# Substitutions in a nanobody designed against an ArnR1-like winged helix protein

The nanobody covered two β-strands and an adjoining loop on an ArnR1-like winged helix-turn-helix domain-containing protein from Candidatus Marsarchaeota. All structures and binding outcomes described here were predicted computationally, not measured.

Target sequence: MEGKLKVTKERYRSRVSIIVDVLKAVESEDNEDQRLTHIMSKANLPYNRFSSILSDLVSKGLIAEKGSGEKKSYALTPKGKKYVQEYEKFKKLSEAFGLNI

Starting nanobody: QVQLQESGGGLVQAGGSLRLSCAASERIDSFYAMGWFRQGPGKEREFAAAINLKSGTTYYADSVKGRFTISRDNDKNTVYLQMNSLKPDDTAVYYCAATRWTTVSSEVFAGFVEYWGQGTQVTVSS

Computed backbone of the complex, before any changes:
């Protein structure tokens, strides 16, 4: 079975939507269960793509991390929370005009 | 529990200098960042200075740039704030702060402080 050729999702996610899904996955978990595997599963991303996006978001200051190895914790910074808030406003505006983005 | 103990506060005339110290109960290289906040009479606590303990990068509030210098001594588990050209507006309680969260800016540091000291009073007379 060709995994990349068989997409089961109803819609294809844009890069911005994927970024927001990662940010929301980080924000939605309680502190004790902020493990990488839980965030990755909630964002619905394969490991290589997820780790690249996460590293970029940490370097740009949207996500903070603490700890090392398998005990790393993740949290949204104020910049990360603002990014999600602004995206949700834009999405609602688009939907009000009948645009799905 | 991590403990931060400030010292070096006191009364000083305008134009004078003070050096604040913040001793940590554990190695400071275990933190990602340490820094100083201050709270003047009737004001909100505000950021003054911070140092990224992994990179050595320093950050300063605009109100203290050029007058304050933050530094560290890993062997003494201590972070310092050298305060020169002091003004009456610098009168405040100065708090040491530390975090293990990654902080790439003063704004991120301010939102992720995990440990606070008890504070040391600095009073600058005219």
């Amino acid at each position: 079975m060709e995994g990349k050729l068989k997409v089961t999702k109803e819609r294809y996610r844009s890069r911005v939507s994927i970024i927001v899904d990662v940010l929301k996955a980080v924000e939605s978990e309680d502190n004790e269960d902020q493990r990488l595997t839980h965030i990755m599963s909630k964002a619905n991303l394969p490991y290589n793509r997820f780790s690249s996006i996460l590293s970029d978001l940490v370097s740009k200051g949207l996500i903070a991390e603490k700890g090392s190895g398998e005990k790393k914790s993740y949290a949204l910074t104020p910049k990360g929370k603002k990014y999600v808030q602004e995206y949700e406003k834009f999405k609602k505006l688009s939907e009000a005009f009948g645009l799905n983005i | 529990q991590v403990q931060l103990q400030e010292s070096g506060g006191g009364l000083v005339q305008a134009g004078g200098s003070l050096r604040l110290s913040c001793a940590a109960s554990e190695r400071i290289d275990s933190f990602y960042a340490m820094g100083w906040f201050r709270q003047g009479p009737g004001k909100e606590r505000e950021f003054a200075a911070a140092i990224n303990l992994k990179s050595g990068t320093t950050y300063y509030a605009d109100s203290v740039k050029g007058r304050f210098t933050i530094s560290r001594d890993n062997d003494k588990n201590t972070v310092y704030l050298q305060m020169n050209s002091l003004k009456p507006d610098d009168t405040a309680v100065y708090y040491c702060a530390a975090t293990r969260w990654t902080t790439v800016s003063s704004e991120v540091f301010a939102g992720f402080v995990e440990y606070w000291g008890q504070g040391t009073q600095v009073t600058v007379s005219s």

Numbering is sequential along each chain and follows no antibody scheme. The starting contacts all came from the binder's CDR3, which lay against target residues A64 to K66 and S73 to T77. Each mutant was made from the running best and compared with it. Substitutions always refer to the binder and lie in CDR3 unless noted.

## V108H

V108 rested against target loop residue T77. Histidine lowered predicted affinity, and the complex could not be modelled reliably. The larger, polar ring may have fitted poorly beside T77.

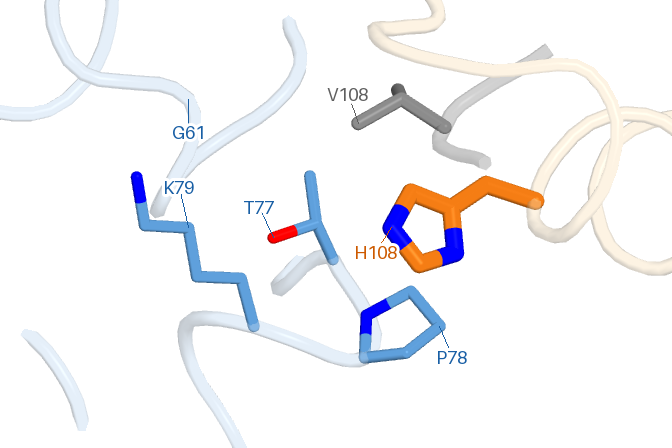
V108H near target T77 and P78, with the old side chain in gray, the new one in orange and target residues in blue. Dashes in these pictures mark polar contacts in a single prediction; the discussion ignores those that don't recur across predictions.

## W101M/T102P/F112K

W101 spanned both target strands, at A64 to K66 and S73 to A75. T102 hydrogen-bonded to the backbone of target E65, and F112 covered target A64, A75, L76 and T77. Predicted binding was much weaker, with no dependable pose. Two aromatic rings were gone and proline cannot donate a backbone hydrogen bond, so several causes were plausible.

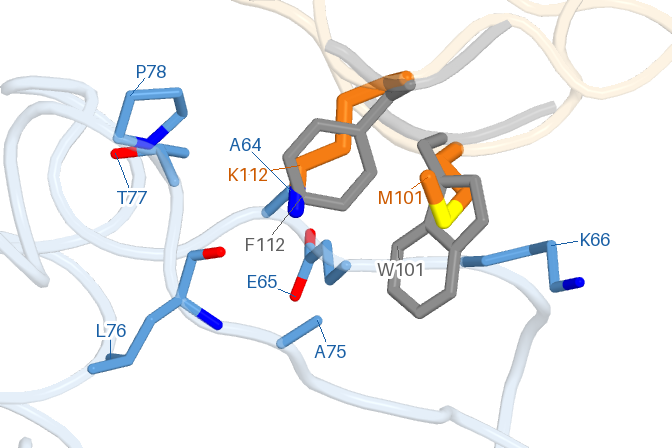
W101M and F112K, overlaid on the earlier pose, near target A64 to K66 and A75 to P78.

## F112W

This mutant changed only the phenyl ring lying on target A64 and A75 to T77. Predicted affinity was far lower, and the binder's placement became uncertain. Tryptophan is also aromatic and hydrophobic, which suggested that size or shape mattered here.

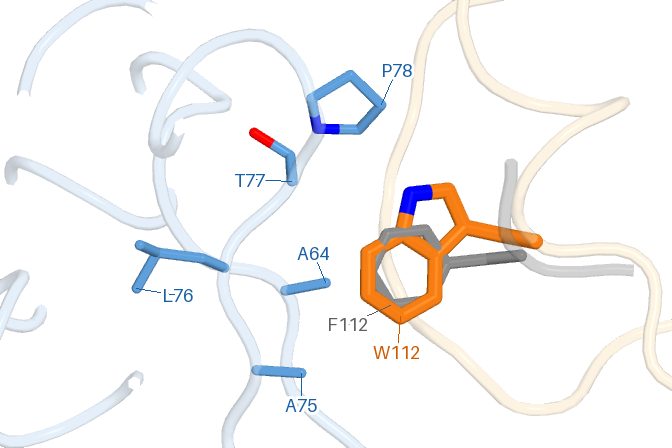
F112W beside target A64 and A75 to P78.

## G111A

G111 made no consistent contact with the target. With alanine, predicted binding was improved, and the mutant became the running best. The added methyl group met P78, in a target helix, probably extending the nonpolar contact beside binder F112. Alanine may also have stiffened the loop.

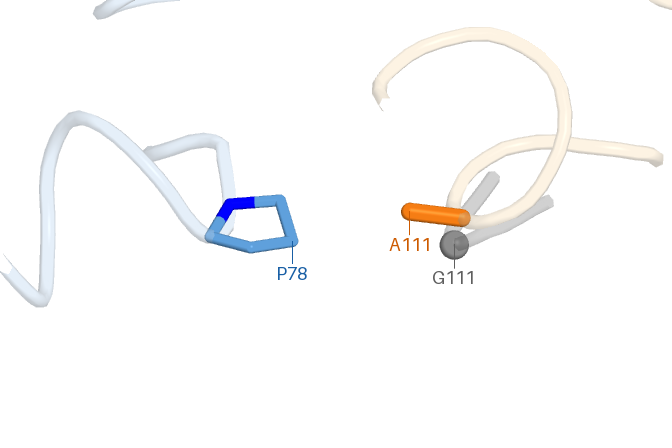
G111A beside target P78.

## T58L/V104N/V108D

Binder T58, in CDR2, had no regular target contact. V104 grazed target V58 to G61, and V108 lay on target T77. Predicted affinity was higher, and all three substitutions were carried forward. L58 stayed clear of the target, N104 only brushed target V58, and D108 remained on T77. These contacts did not explain the gain, and no substitution could be credited alone.

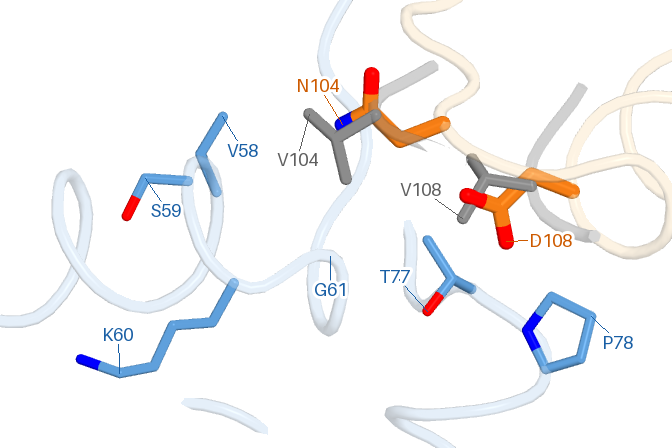
V108D and V104N with target V58 to G61, T77 and P78.

## T102M/E107D/E114D

T102 bonded to the backbone of target E65, E107 skimmed target P78, and E114 formed a salt bridge with target K66. The mutant's predicted binding was reduced. D107 still skimmed P78 and D114 kept the salt bridge. M102 retained the backbone-to-backbone bond but lacked threonine's additional hydrogen bond, and binder F112 lost contact with target L76. Either loss may have contributed.

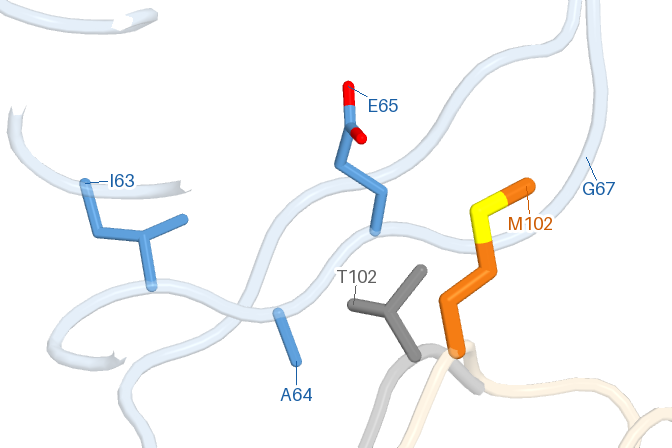
T102M near target I63 to E65 and G67.

## W101E/N104L/E114Q

W101 bridged the target strands, N104 lightly touched target V58, and E114 paired with target K66. Predicted binding was far weaker, and no reliable complex emerged. Glutamate was probably a poor replacement for the broad indole ring, while neutral glutamine could not form the salt bridge.

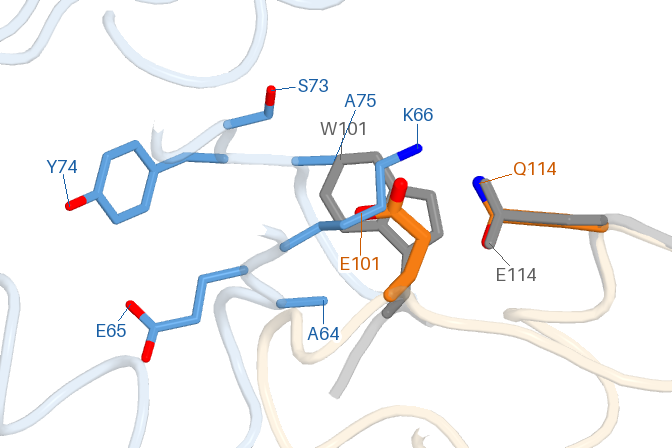
W101E and E114Q, overlaid on the earlier pose, near target A64 to K66 and S73 to A75.

## F112W

Tryptophan again replaced the phenylalanine on target A64 and A75 to T77, now alongside binder A111 and D108. Predicted affinity fell sharply. W112 reached A64 and A75 but not L76 or T77, suggesting that the larger ring could not settle across the whole patch.

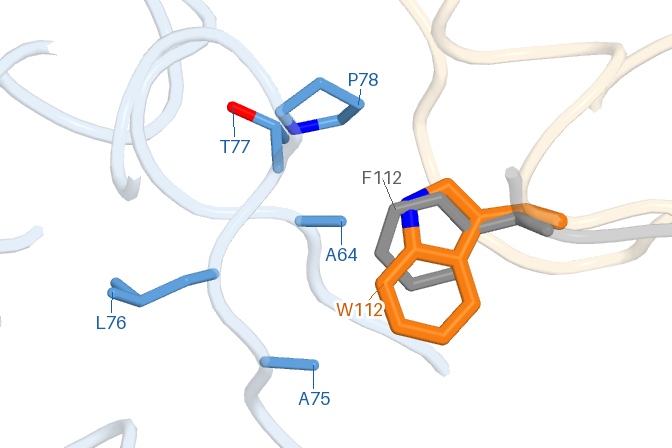
F112W with target A64 and A75 to P78.

## R100S/E107P/F112Y

R100 leaned on target K66, E107 grazed target P78, and F112 covered the patch around target A75. Predicted binding was greatly reduced, leaving the pose unresolved. Serine's short reach, proline's constraint on the loop or tyrosine's added hydroxyl could each have been responsible.

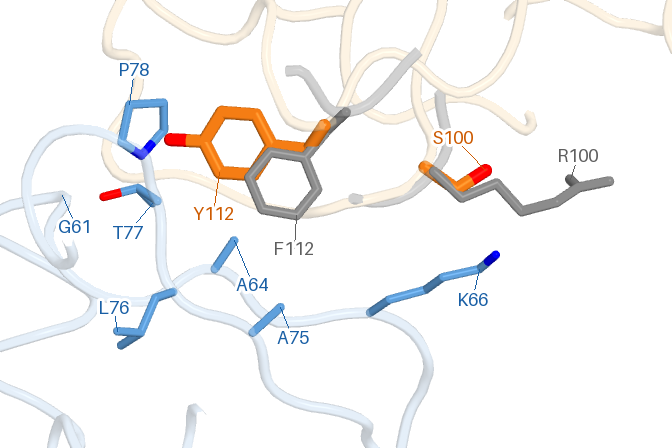
F112Y and R100S near target A64, K66 and A75 to P78.

## W101R/F112Y/E114P

W101 and F112 both touched target A64 and A75, while E114 paired with target K66. This combination gave much lower predicted affinity and no trustworthy pose. Arginine would have brought positive charge near K66 just as proline removed the balancing acid, although tyrosine may also have contributed.

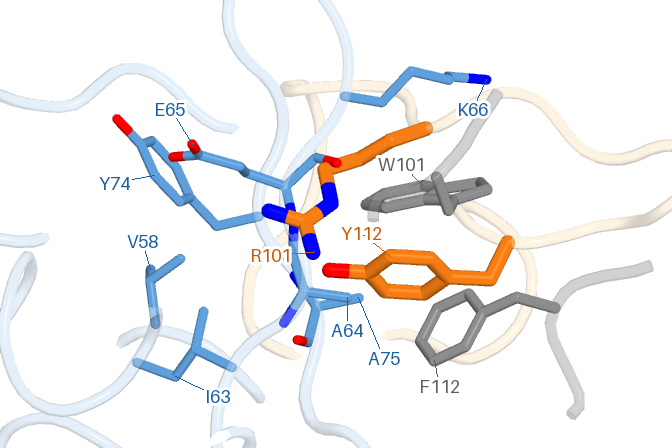
W101R and F112Y, overlaid on the earlier pose, near target I63 to K66, Y74 and A75.

## N104L/E107I/E114L

N104 and E107 made marginal contact with target V58 and P78, respectively, and E114 supplied the salt bridge to target K66. With all three made hydrophobic, predicted binding was much weaker and the binder could not be placed confidently. Both aromatic residues remained, so they were apparently insufficient alone. Loss of the salt bridge was a likely but unisolated cause.

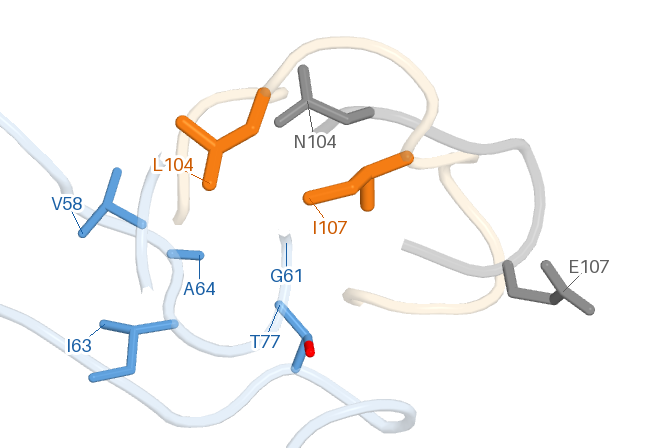
N104L and E107I near target V58, G61, I63, A64 and T77.

## T102S/D108L/F112N

T102 bonded to target E65, while D108 and F112 both met target T77. Predicted affinity dropped steeply, and the interface was no longer well defined. Serine preserved a hydroxyl, but small, polar asparagine probably could not replace the phenyl ring's packing. Leucine's effect could not be separated.

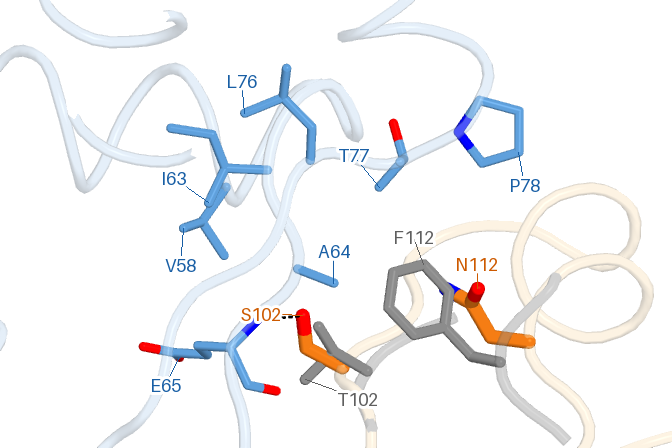
T102S and F112N near target I63 to E65 and L76 to P78.

## E107D

E107 only skimmed target P78. Shortening it to aspartate left predicted binding essentially unchanged, and the running best stood. D107 made the same glancing contact. The earlier loss with T102M/E107D/E114D therefore probably arose from its other substitutions.

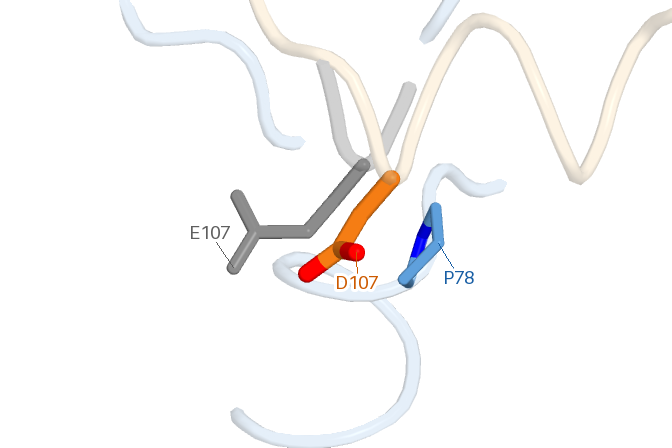
E107D beside target P78.

## T102H/D108N/F112Y

T102 lay along target E65, D108 on target T77, and F112 on the neighbouring patch. Predicted binding was far weaker, without a credible pose. All three mutants carrying F112Y had now fared badly, consistent with a poorly accommodated hydroxyl, but tyrosine was never tested alone.

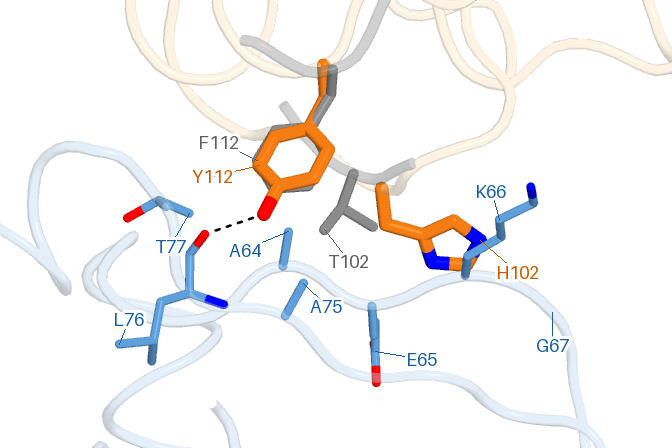
F112Y and T102H near target A64 to G67 and A75 to T77.

## W101L/E107F/F112R

W101 and F112 covered the target strands, with E107 at the margin by target P78. Predicted affinity was much lower, and the modelled arrangement was unreliable. Leucine offered less surface than tryptophan, and arginine put a charge on a largely nonpolar patch. A new ring at the margin evidently did not compensate.

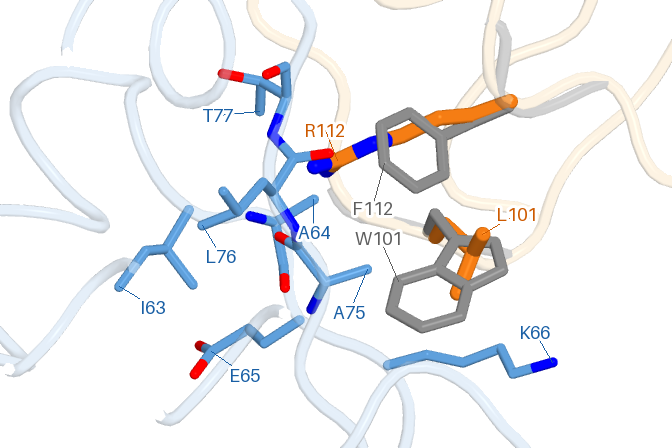
F112R and W101L, overlaid on the earlier pose, near target I63 to K66 and A75 to T77.

## D29S

D29, in CDR1, had no persistent target contact. Predicted binding was about the same with serine, and the substitution was not retained. S29 also stayed off the target, so the charge here seemed to matter little.

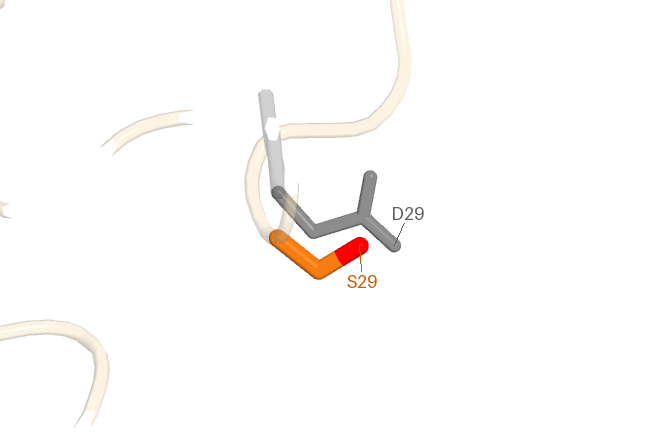
D29S, with no target residue close enough to be drawn.

## W101Q/A111L/F112V

W101 spanned the target strands, A111 touched target P78, and F112 lay on target A64 and A75 to T77. A large reduction in predicted binding followed, and no pose was convincing. Removing both rings was the likely cause, which left the tolerance for leucine beside P78 unknown.

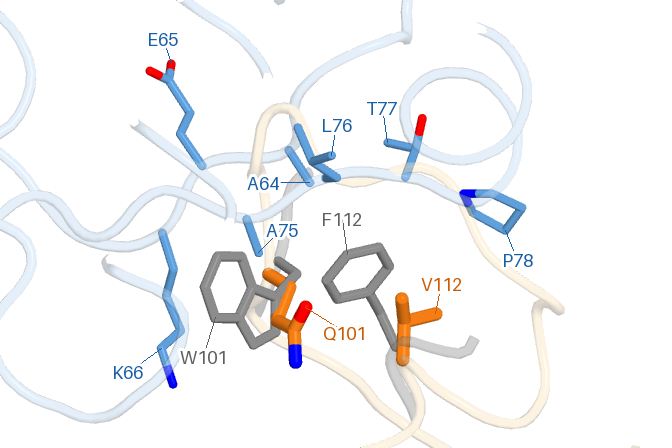
W101Q and F112V, overlaid on the earlier pose, near target A64 to K66 and A75 to P78.

## D29S/T102K/T103V

D29 in CDR1 and T103 lacked stable target contacts, whereas T102 bonded to target E65. Predicted binding was stronger, and this mutant became the running best. S29 and V103 stayed off the target. K102 kept the backbone pairing and packing with E65, and traded threonine's additional bond for one to the backbone of target G67.

Lysine's long side chain and terminal amine may have supplied a replacement bond that methionine could not. D29S alone had made little difference, but T102K and T103V were not tested separately.

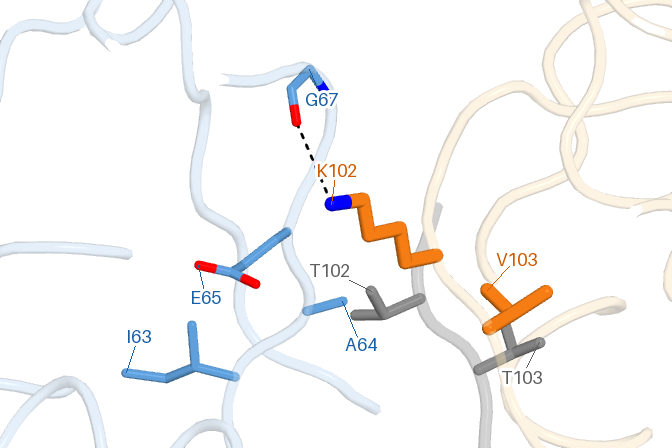
T102K and T103V near target I63 to E65 and G67.

## R100F/D108N/F112W

R100 rested on target K66, D108 on target T77, and F112 on the patch beside it. Predicted affinity was far lower, and the pose was again uncertain. F112W alone had twice caused a large loss, so it could have accounted for this one.

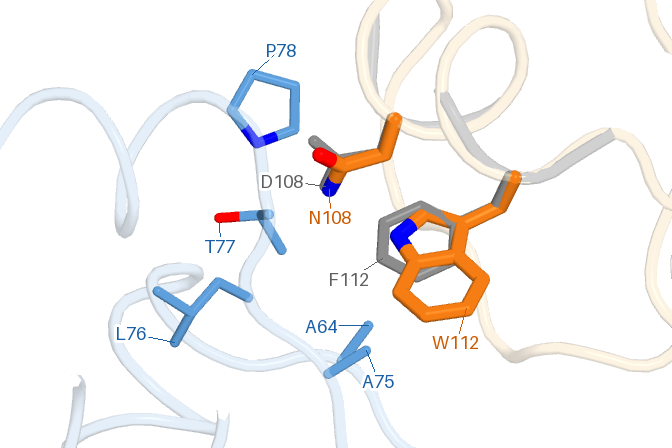
F112W and D108N, overlaid on the earlier pose, near target A64 and A75 to P78.

## The resulting design and the target's preferences

The best design overall carried D29S/T58L/T102K/T103V/V104N/V108D/G111A. Its predicted binding was much stronger than that of the starting nanobody, and its interface was modelled with confidence.

Final nanobody: QVQLQESGGGLVQAGGSLRLSCAASERISSFYAMGWFRQGPGKEREFAAAINLKSGTLYYADSVKGRFTISRDNDKNTVYLQMNSLKPDDTAVYYCAATRWKVNSSEDFAAFVEYWGQGTQVTVSS

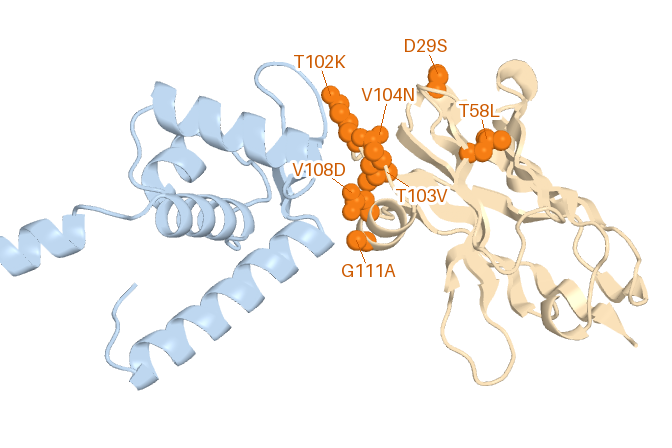
The final complex, with the target in pale blue, the binder in pale orange and side chains that differ from the start as orange spheres.

The predictions favored two aromatic residues on the target's strands: binder W101 across A64 to K66 and S73 to A75, and binder F112 on A64 and A75 to T77. Every mutant altering either had much weaker predicted binding, although only F112W was tested alone.

Around these rings, the predictions favored an acid at binder position 114 paired with target K66, with binder R100 alongside, and a small nonpolar alanine at 111 against target P78. Position 102 paired with the backbone of target E65, and lysine there also reached target G67. Aspartate at 108 was compatible with target T77, while the conservative E107D and the non-contacting D29S made little difference.

The changes to avoid, on these predictions, were histidine at binder position 108, a larger ring at 112, and combinations that replaced either aromatic residue or removed the negative charge at 114.